# Side-chain edits in a minibinder against a bacterial DUF2190 family protein

Target, a bacterial DUF2190 family protein: MKRELIQNVKAIPYTSGEAIDRAGFLSAVCAVKAAAAGNMKVAVTHADTSTGTFEAVPDACLFVGGGDEAKDLKAGDIANFDIDLVGCKQFVKLTVSGAAATVAEGATLGCSLVLGDPAQAPV

Starting minibinder: GYRNKFLKFLRLLAKGMAMLRGMSKKQMEKAMDNYIKEHRKDMEEMAREMAEDEDDDDPPTAEDLEEVMRRIMGQFIEIFANQ

The predicted pose of the binder on its target:
Amino acid sequence: MKRELIQNVKAIPYTSGEAIDRAGFLSAVCAVKAAAAGNMKVAVTHADTSTGTFEAVPDACLFVGGGDEAKDLKAGDIANFDIDLVGCKQFVKLTVSGAAATVAEGATLGCSLVLGDPAQAPV
Amino acid sequence: GYRNKFLKFLRLLAKGMAMLRGMSKKQMEKAMDNYIKEHRKDMEEMAREMAEDEDDDDPPTAEDLEEVMRRIMGQFIEIFANQ
Repeated sequence: MKRELIQNVKAIPYTSGEAIDRAGFLSAVCAVKAAAAGNMKVAVTHADTSTGTFEAVPDACLFVGGGDEAKDLKAGDIANFDIDLVGCKQFVKLTVSGAAATVAEGATLGCSLVLGDPAQAPV
Repeated sequence: GYRNKFLKFLRLLAKGMAMLRGMSKKQMEKAMDNYIKEHRKDMEEMAREMAEDEDDDDPPTAEDLEEVMRRIMGQFIEIFANQ
């Protein structure tokens, strides 16, 4: 493992549905603090431009390890979703849904997004 | 292989950042210190697993992982302090 890989990460205080330029990174981890009890899902869409039409990513291996759903969450629990960006276009959106992602009117769901595994690392 | 080891660190980092949401700046700084102490053994294990790659003469240490975590979480705290 190269030391430089862990130095080259990008962290974003993310908002569900925000368009993100993933260029230069092969992996993403989305962490979401559950707002209520229940289940939570993350959907990934992609596009060639930040303002273009975002469509579903046709990649069966898009979610690594844990899949696209976290079940039986309680308010305050943190769910992680590991995403393989190799099959994605330059711009991606993550949409968080489900009972555990439901916030009161006017509130914002808390997400974080970490991009890593740089495509041009000296590995 | 090595990608799973790297993802473990990214996951720990993302979880730490999500944990800070909703805290005051002073609470965030304390929570960051406690989180790093709580997970130091996890970072030591991650560093050991990363060092098993025989193609790498300079693998990251636990100190390297902690340094990245403090830097990134600290940047996150500064963003929220200015909201």

All structures and outcomes here are computed predictions, and none comes from an experiment.

## The helices and their neighbouring loops

Can the binder edits Arg11→Tyr/Pro59→Met be regarded as beneficial for engagement of the target?

Prediction: No, they are expected to be inconsequential. In binder helix 1, Arg11 forms a salt bridge with target Asp82 and a hydrogen bond from its backbone to target Asn80, whereas tyrosine only rests against Asn80. In the binder's loop, Met59 reaches target Lys2, where proline had little contact with the target. The salt bridge from binder Asp58 to target Arg3 also disappears. New packing may offset the lost polar contacts, and the starting design remains the running best.

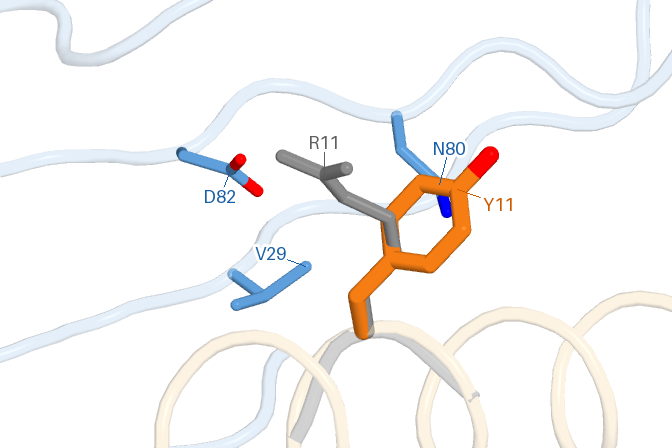
Binder Arg11→Tyr beside target Val29, Asn80 and Asp82, with the old side chain gray, the new one orange and the target's residues blue. Dashes in these pictures mark polar contacts in a single prediction; the description keeps to bonds found in a majority of the models.

Would ordering Asp64→Glu give me a better binder than I have now?

Prediction: No, an equivalent binder is expected. Binder Asp64, in helix 3, pairs with target Arg3. The longer glutamate keeps that salt bridge and also lies against the arginine, while binder Arg71 loses its hydrogen bond to the backbone of target Gln7. The charge pairing is unchanged, and the edit is not kept.

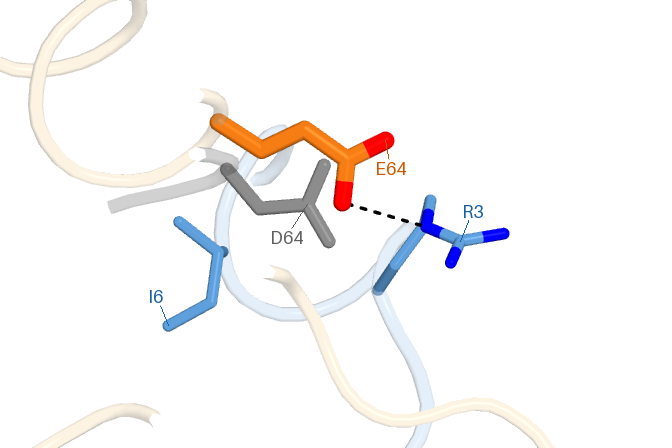
Binder Asp64→Glu with target Arg3 and Ile6.

Does the Leu7→Met/Met19→Phe variant bind the target less well than the running best?

Prediction: No, it is modelled to bind just as well. Both edits lie in binder helix 1. Position 7 trades contact with target Val64 for Val29 and Asp82, and Phe19 leans on target Ile78, which methionine only grazed. The packing seems to be rearranged without net benefit, and neither edit goes forward.

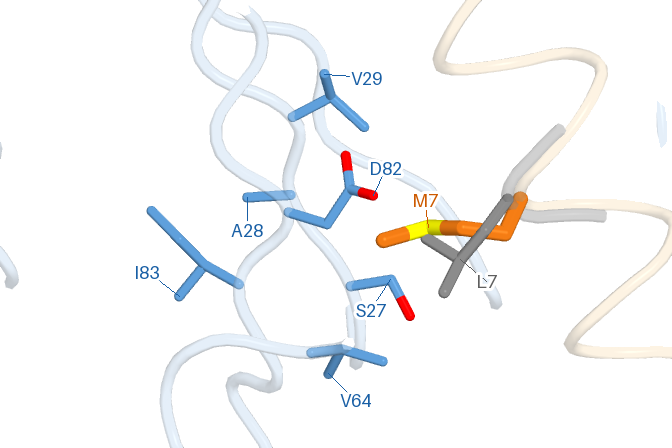
Binder Leu7→Met among target residues including Val29, Val64 and Asp82.

Is the Met17→Glu variant worse at binding than the running best?

Prediction: No, they are computed to be comparable. Binder Met17, in helix 1, sits against target Ala11 and Ser112. Glutamate replaces that packing with a hydrogen bond to Ser112, and binder Leu10 gains contact with target Val114. A polar partner may be what makes the charge tolerable here. Methionine stays.

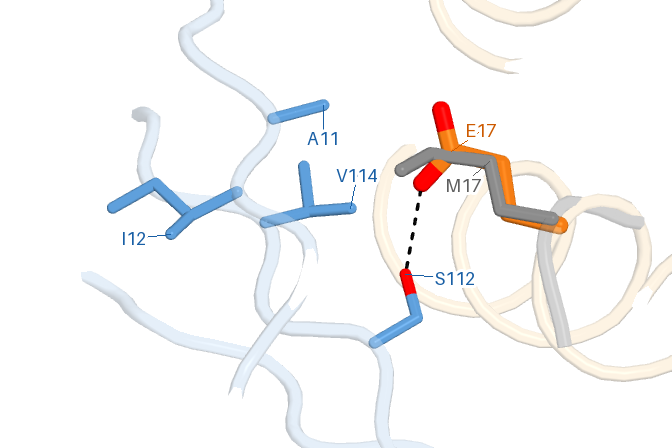
Binder Met17→Glu with target Ala11, Ile12, Ser112 and Val114.

Hypothetically, would Leu13→Met make this binder worse at binding the target or better?

Prediction: Neither better nor worse, as modelled. Binder Leu13, in helix 1, only brushes target Val9 and Val114, and the longer, flexible methionine settles against both. These added hydrophobic contacts bring no predicted gain, so the edit is set aside.

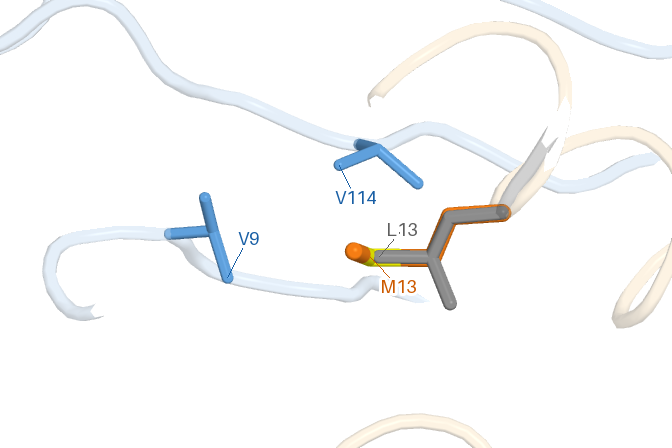
Binder Leu13→Met beside target Val9 and Val114.

Can Asp53→Val be regarded as beneficial for engagement of the target?

Prediction: No, it is predicted to be inconsequential. Neither aspartate nor valine makes a lasting contact with the target from this binder loop position, which probably explains why removing the charge matters so little. The running best is unchanged.

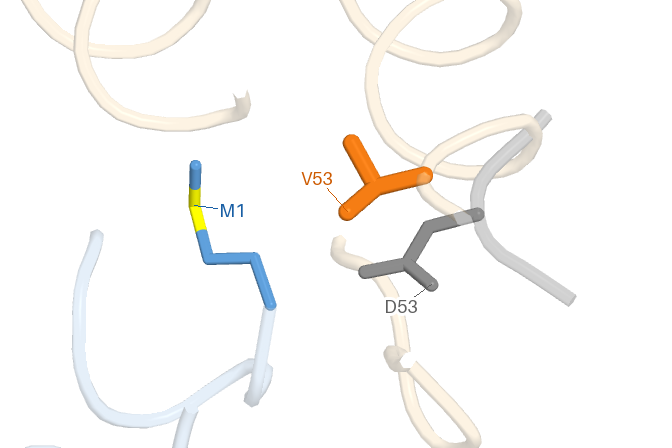
Binder Asp53→Val shown with target Met1.

Would ordering Arg3→His give me a better binder than I have now?

Prediction: No, the modelled binder is equivalent. The binder's own Arg3, in helix 1, forms salt bridges with target Asp84 and Asp117 and hydrogen bonds to target Ser27 and the Leu26 backbone. Histidine nestles against Leu26, Ser27 and Asp84 and hydrogen bonds to Ser27 and both aspartates. This acidic patch appears to accept hydrogen bonds in place of salt bridges. Arginine is retained.

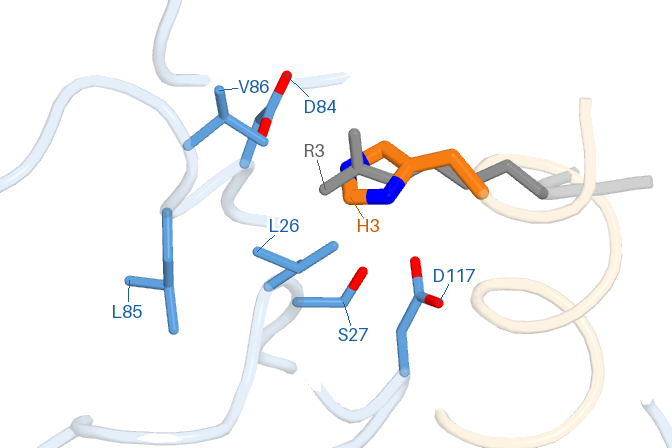
Binder Arg3→His among target residues including Leu26, Ser27, Asp84 and Asp117.

## The surface around target Val9 and Ala11

Does the Leu13→Lys/Met17→Phe variant bind the target less well than the running best?

Prediction: Yes, it is expected to bind less well. In the running best, these helix 1 positions face target Val9, Val114, Ala11 and Ser112. The variant cannot be placed reliably on the target, so its contacts are unknown. Lysine may put a charge beside the valines, or the rigid phenyl ring may crowd the target's strands, but the effects cannot be separated. Both edits are dropped.

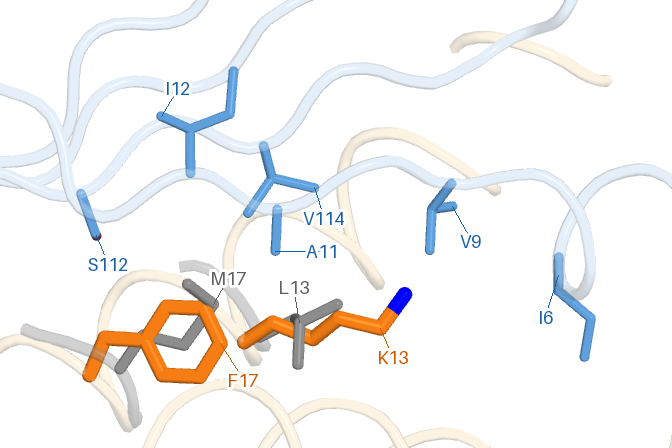
Binder Leu13→Lys/Met17→Phe laid onto the earlier design's pose, near target Val9, Ala11, Ser112 and Val114.

Is the Ile72→His variant worse at binding than the running best?

Prediction: No, it is predicted to be better. Binder Ile72, in helix 3, touches target Val9, while histidine spans both Val9 and Ala11. Helix 1 gains contacts too, with binder Leu10, Arg11 and Met17 meeting target Val114, Val29 and Ile12, respectively. The longer reach of histidine may help both helices settle onto the target's strands. This variant becomes the running best.

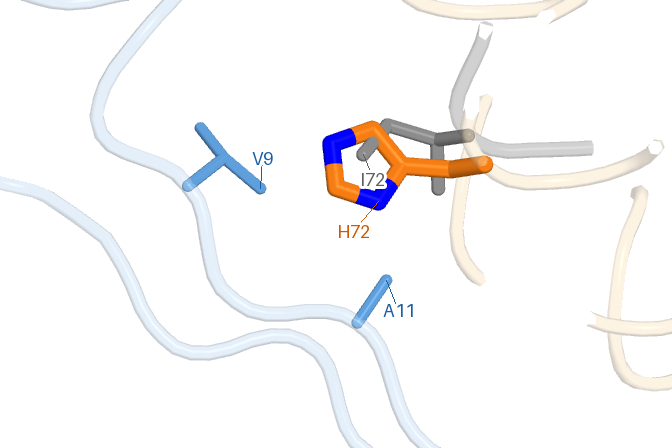
Binder Ile72→His beside target Val9 and Ala11.

Hypothetically, would Arg21→Leu/His72→Glu make this binder worse at binding the target or better?

Prediction: Neither better nor worse, as computed. Binder Arg21, in the loop after helix 1, touches target Gly110 and hydrogen bonds to the backbones of target Tyr14 and Cys111. Leucine gives up those bonds, lies against Gly110 and Cys111, and bonds through its own backbone to target Lys33. Binder Glu72 still spans target Val9 and Ala11, suggesting that reach matters more there than a ring, although one edit could be masking the other. The running best keeps Arg21 and His72.

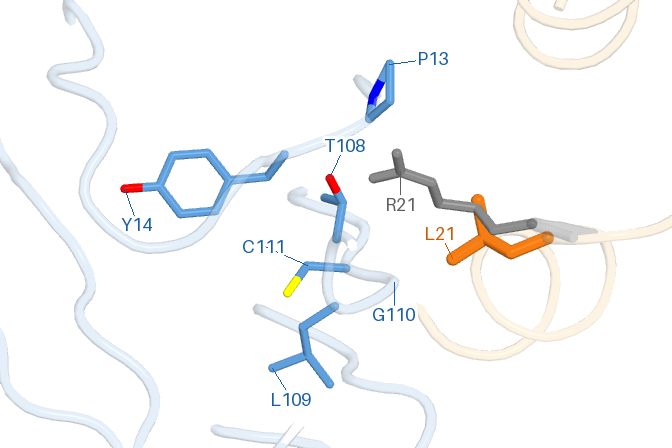
Binder Arg21→Leu among target residues including Tyr14, Gly110 and Cys111.

## The target's N-terminal segment

Can Asp64→Ile be regarded as beneficial for engagement of the target?

Prediction: No, its computed effect is inconsequential. Isoleucine in binder helix 3 cannot form aspartate's salt bridge with target Arg3, but it stays against that residue and also touches target Gln7. Binder Arg71 loses its hydrogen bond to Gln7. Since aspartate, glutamate and isoleucine fare alike, this salt bridge seems dispensable. The edit is not carried forward.

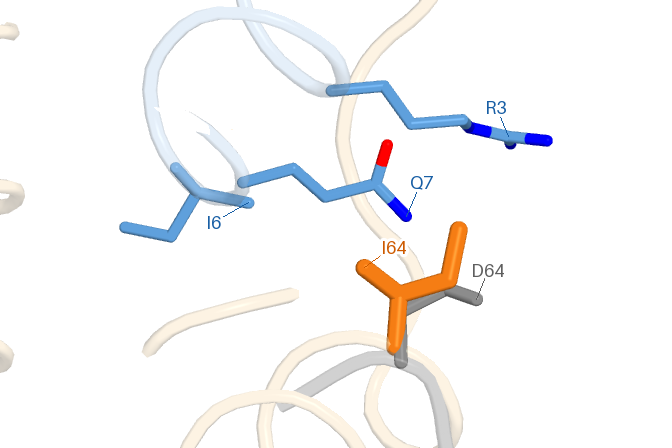
Binder Asp64→Ile with target Arg3, Ile6 and Gln7.

Would ordering Phe6→Leu give me a better binder than I have now?

Prediction: Yes, a far better binder is predicted. Binder Phe6, in helix 1, lies among target Leu5, Ile6, Val9, Gly116 and Asp117. The smaller leucine touches target Met1 and Asp117. Its neighbours also engage more closely: binder Tyr2 leaves target Lys2 and gains packing and a hydrogen bond with Asp117, and binder Arg3 now rests against target Asp84. One plausible reading is that the bulky ring holds the start of helix 1 away from the acidic patch, and leucine lets it settle while remaining hydrophobic. Leu6 joins His72 in the running best.

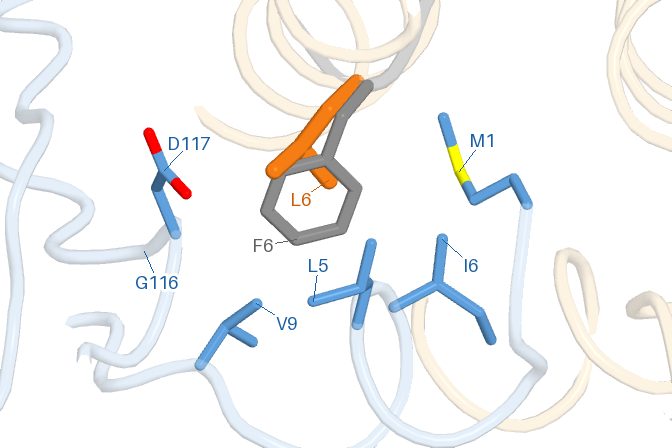
Binder Phe6→Leu with target Met1, Leu5, Ile6, Val9, Gly116 and Asp117.

## The target's strands around Pro13, Lys33 and Asp82

Does the Arg21→Leu/Phe80→Leu variant bind the target less well than the running best?

Prediction: No, it is modelled to bind better. In the binder's loop, Leu21 loses arginine's hydrogen bonds to the backbones of target Tyr14 and Cys111. It keeps its own backbone bond to target Lys33 and extends its packing from target Gly110 to Cys111. In binder helix 3, Leu80 touches target Pro13 as phenylalanine did. Binder Met17 also gains contact with target Ser112 and Val114, so the smaller side chains may allow a closer fit. Neither edit can take the credit alone, and Arg21→Leu gave no gain when paired with His72→Glu. Both leucines enter the running best.

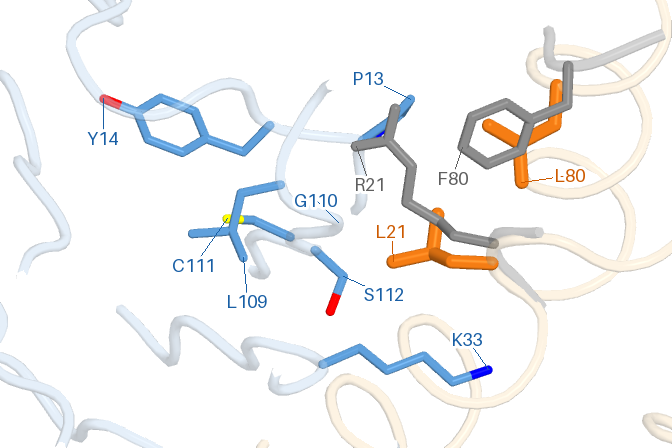
Binder Arg21→Leu/Phe80→Leu among target residues including Pro13, Tyr14, Lys33, Gly110 and Cys111.

Is the Arg11→Lys variant worse at binding than the running best?

Prediction: No, their predicted binding is comparable. Lysine reproduces arginine's contacts from binder helix 1: packing against target Val29 and Asp82, a salt bridge with Asp82, and a hydrogen bond from its backbone to target Asn80. Both offer a long aliphatic stem with a positive tip, which likely makes them interchangeable here. Arginine stays.

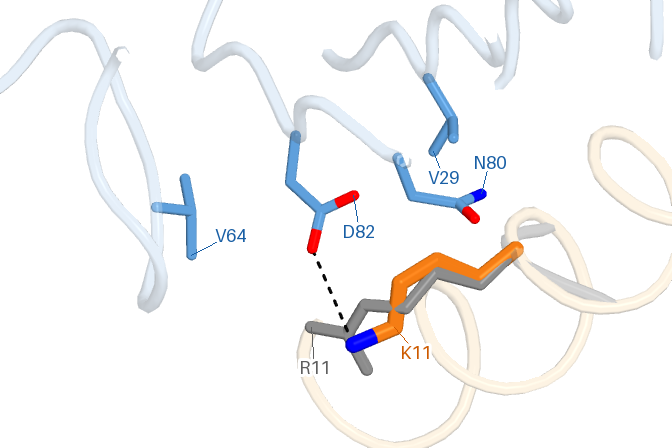
Binder Arg11→Lys with target Val29, Val64, Asn80 and Asp82.

Hypothetically, would Leu21→Pro make this binder worse at binding the target or better?

Prediction: Worse, as modelled. Binder Leu21 touches target Gly110 and Cys111 and bonds through its backbone to target Lys33, but proline holds no stable contact. Binder Met19 also loses its backbone bond to Lys33, and binder Leu80 and Asp56 lose their packing against target Pro13 and Lys2, respectively. Proline's ring restricts the backbone and may reshape the turn out of helix 1, disturbing the wider fit. Leucine is retained.

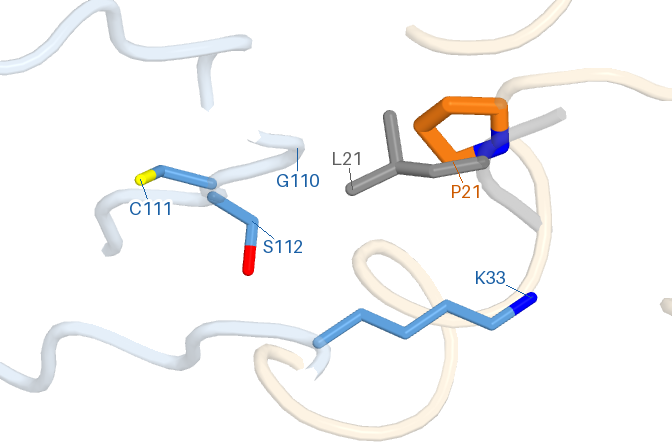
Binder Leu21→Pro with target Lys33, Gly110, Cys111 and Ser112.

Can Ile79→Leu be regarded as beneficial for engagement of the target?

Prediction: No, it is expected to be inconsequential. Either isomer in binder helix 3 rests against target Pro13, which seems indifferent to where this side chain branches. The edit is not kept.

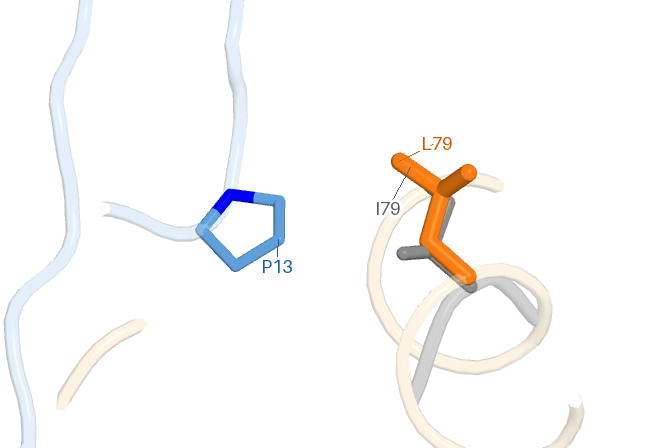
Binder Ile79→Leu beside target Pro13.

## The whole interface

The best design overall carries Phe6→Leu/Arg21→Leu/Ile72→His/Phe80→Leu. It is predicted to bind far better than the start, and its interface is modelled with confidence.

Its sequence: GYRNKLLKFLRLLAKGMAMLLGMSKKQMEKAMDNYIKEHRKDMEEMAREMAEDEDDDDPPTAEDLEEVMRRHMGQFIEILANQ

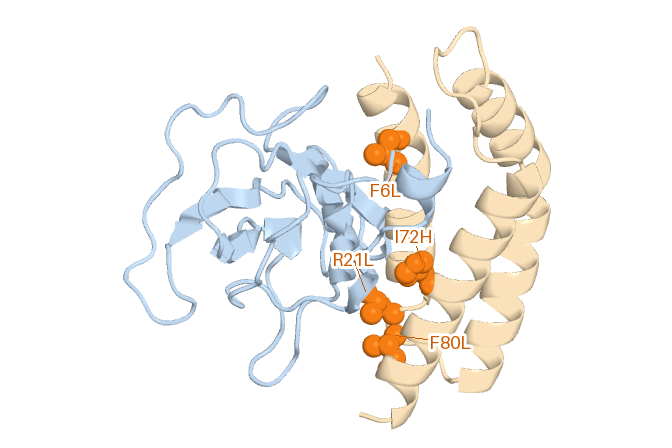
The whole final complex, with the target pale blue, the binder pale orange and the side chains that differ from the start as orange spheres.

What does this target want from a binder?

The predictions favor a largely hydrophobic helix 1 laid across the target's strands, with binder Leu10, Leu13, Ala14, Met17 and Ala18 covering target Ala11, Val29, Ala31, Ile78 and Val114. The strongest preference is for leucine over phenylalanine at binder position 6. Nearby, binder Tyr2, Arg3 and Arg11 supply polar partners for target Asp117, Asp84 and Asp82, although salt bridges at positions 3 and 11 each appear replaceable.

In helix 3, they favor a side chain at position 72 that reaches both target Val9 and Ala11, as histidine does, and hydrophobic residues at 76, 79 and 80 around target Pro13. Leucines at binder positions 21 and 80 are favored as a pair. Binder Asp56, Asp58, Pro60, Asp64, Leu65 and Val68 line the target's N-terminal segment, where position 64 accepts either an acidic side chain or isoleucine.

The predictions argue against proline at binder position 21, and against lysine at 13 combined with phenylalanine at 17. Added contacts alone often change nothing: the favored variants are those in which other binder residues also engage the target more fully, and even that does not guarantee a predicted gain.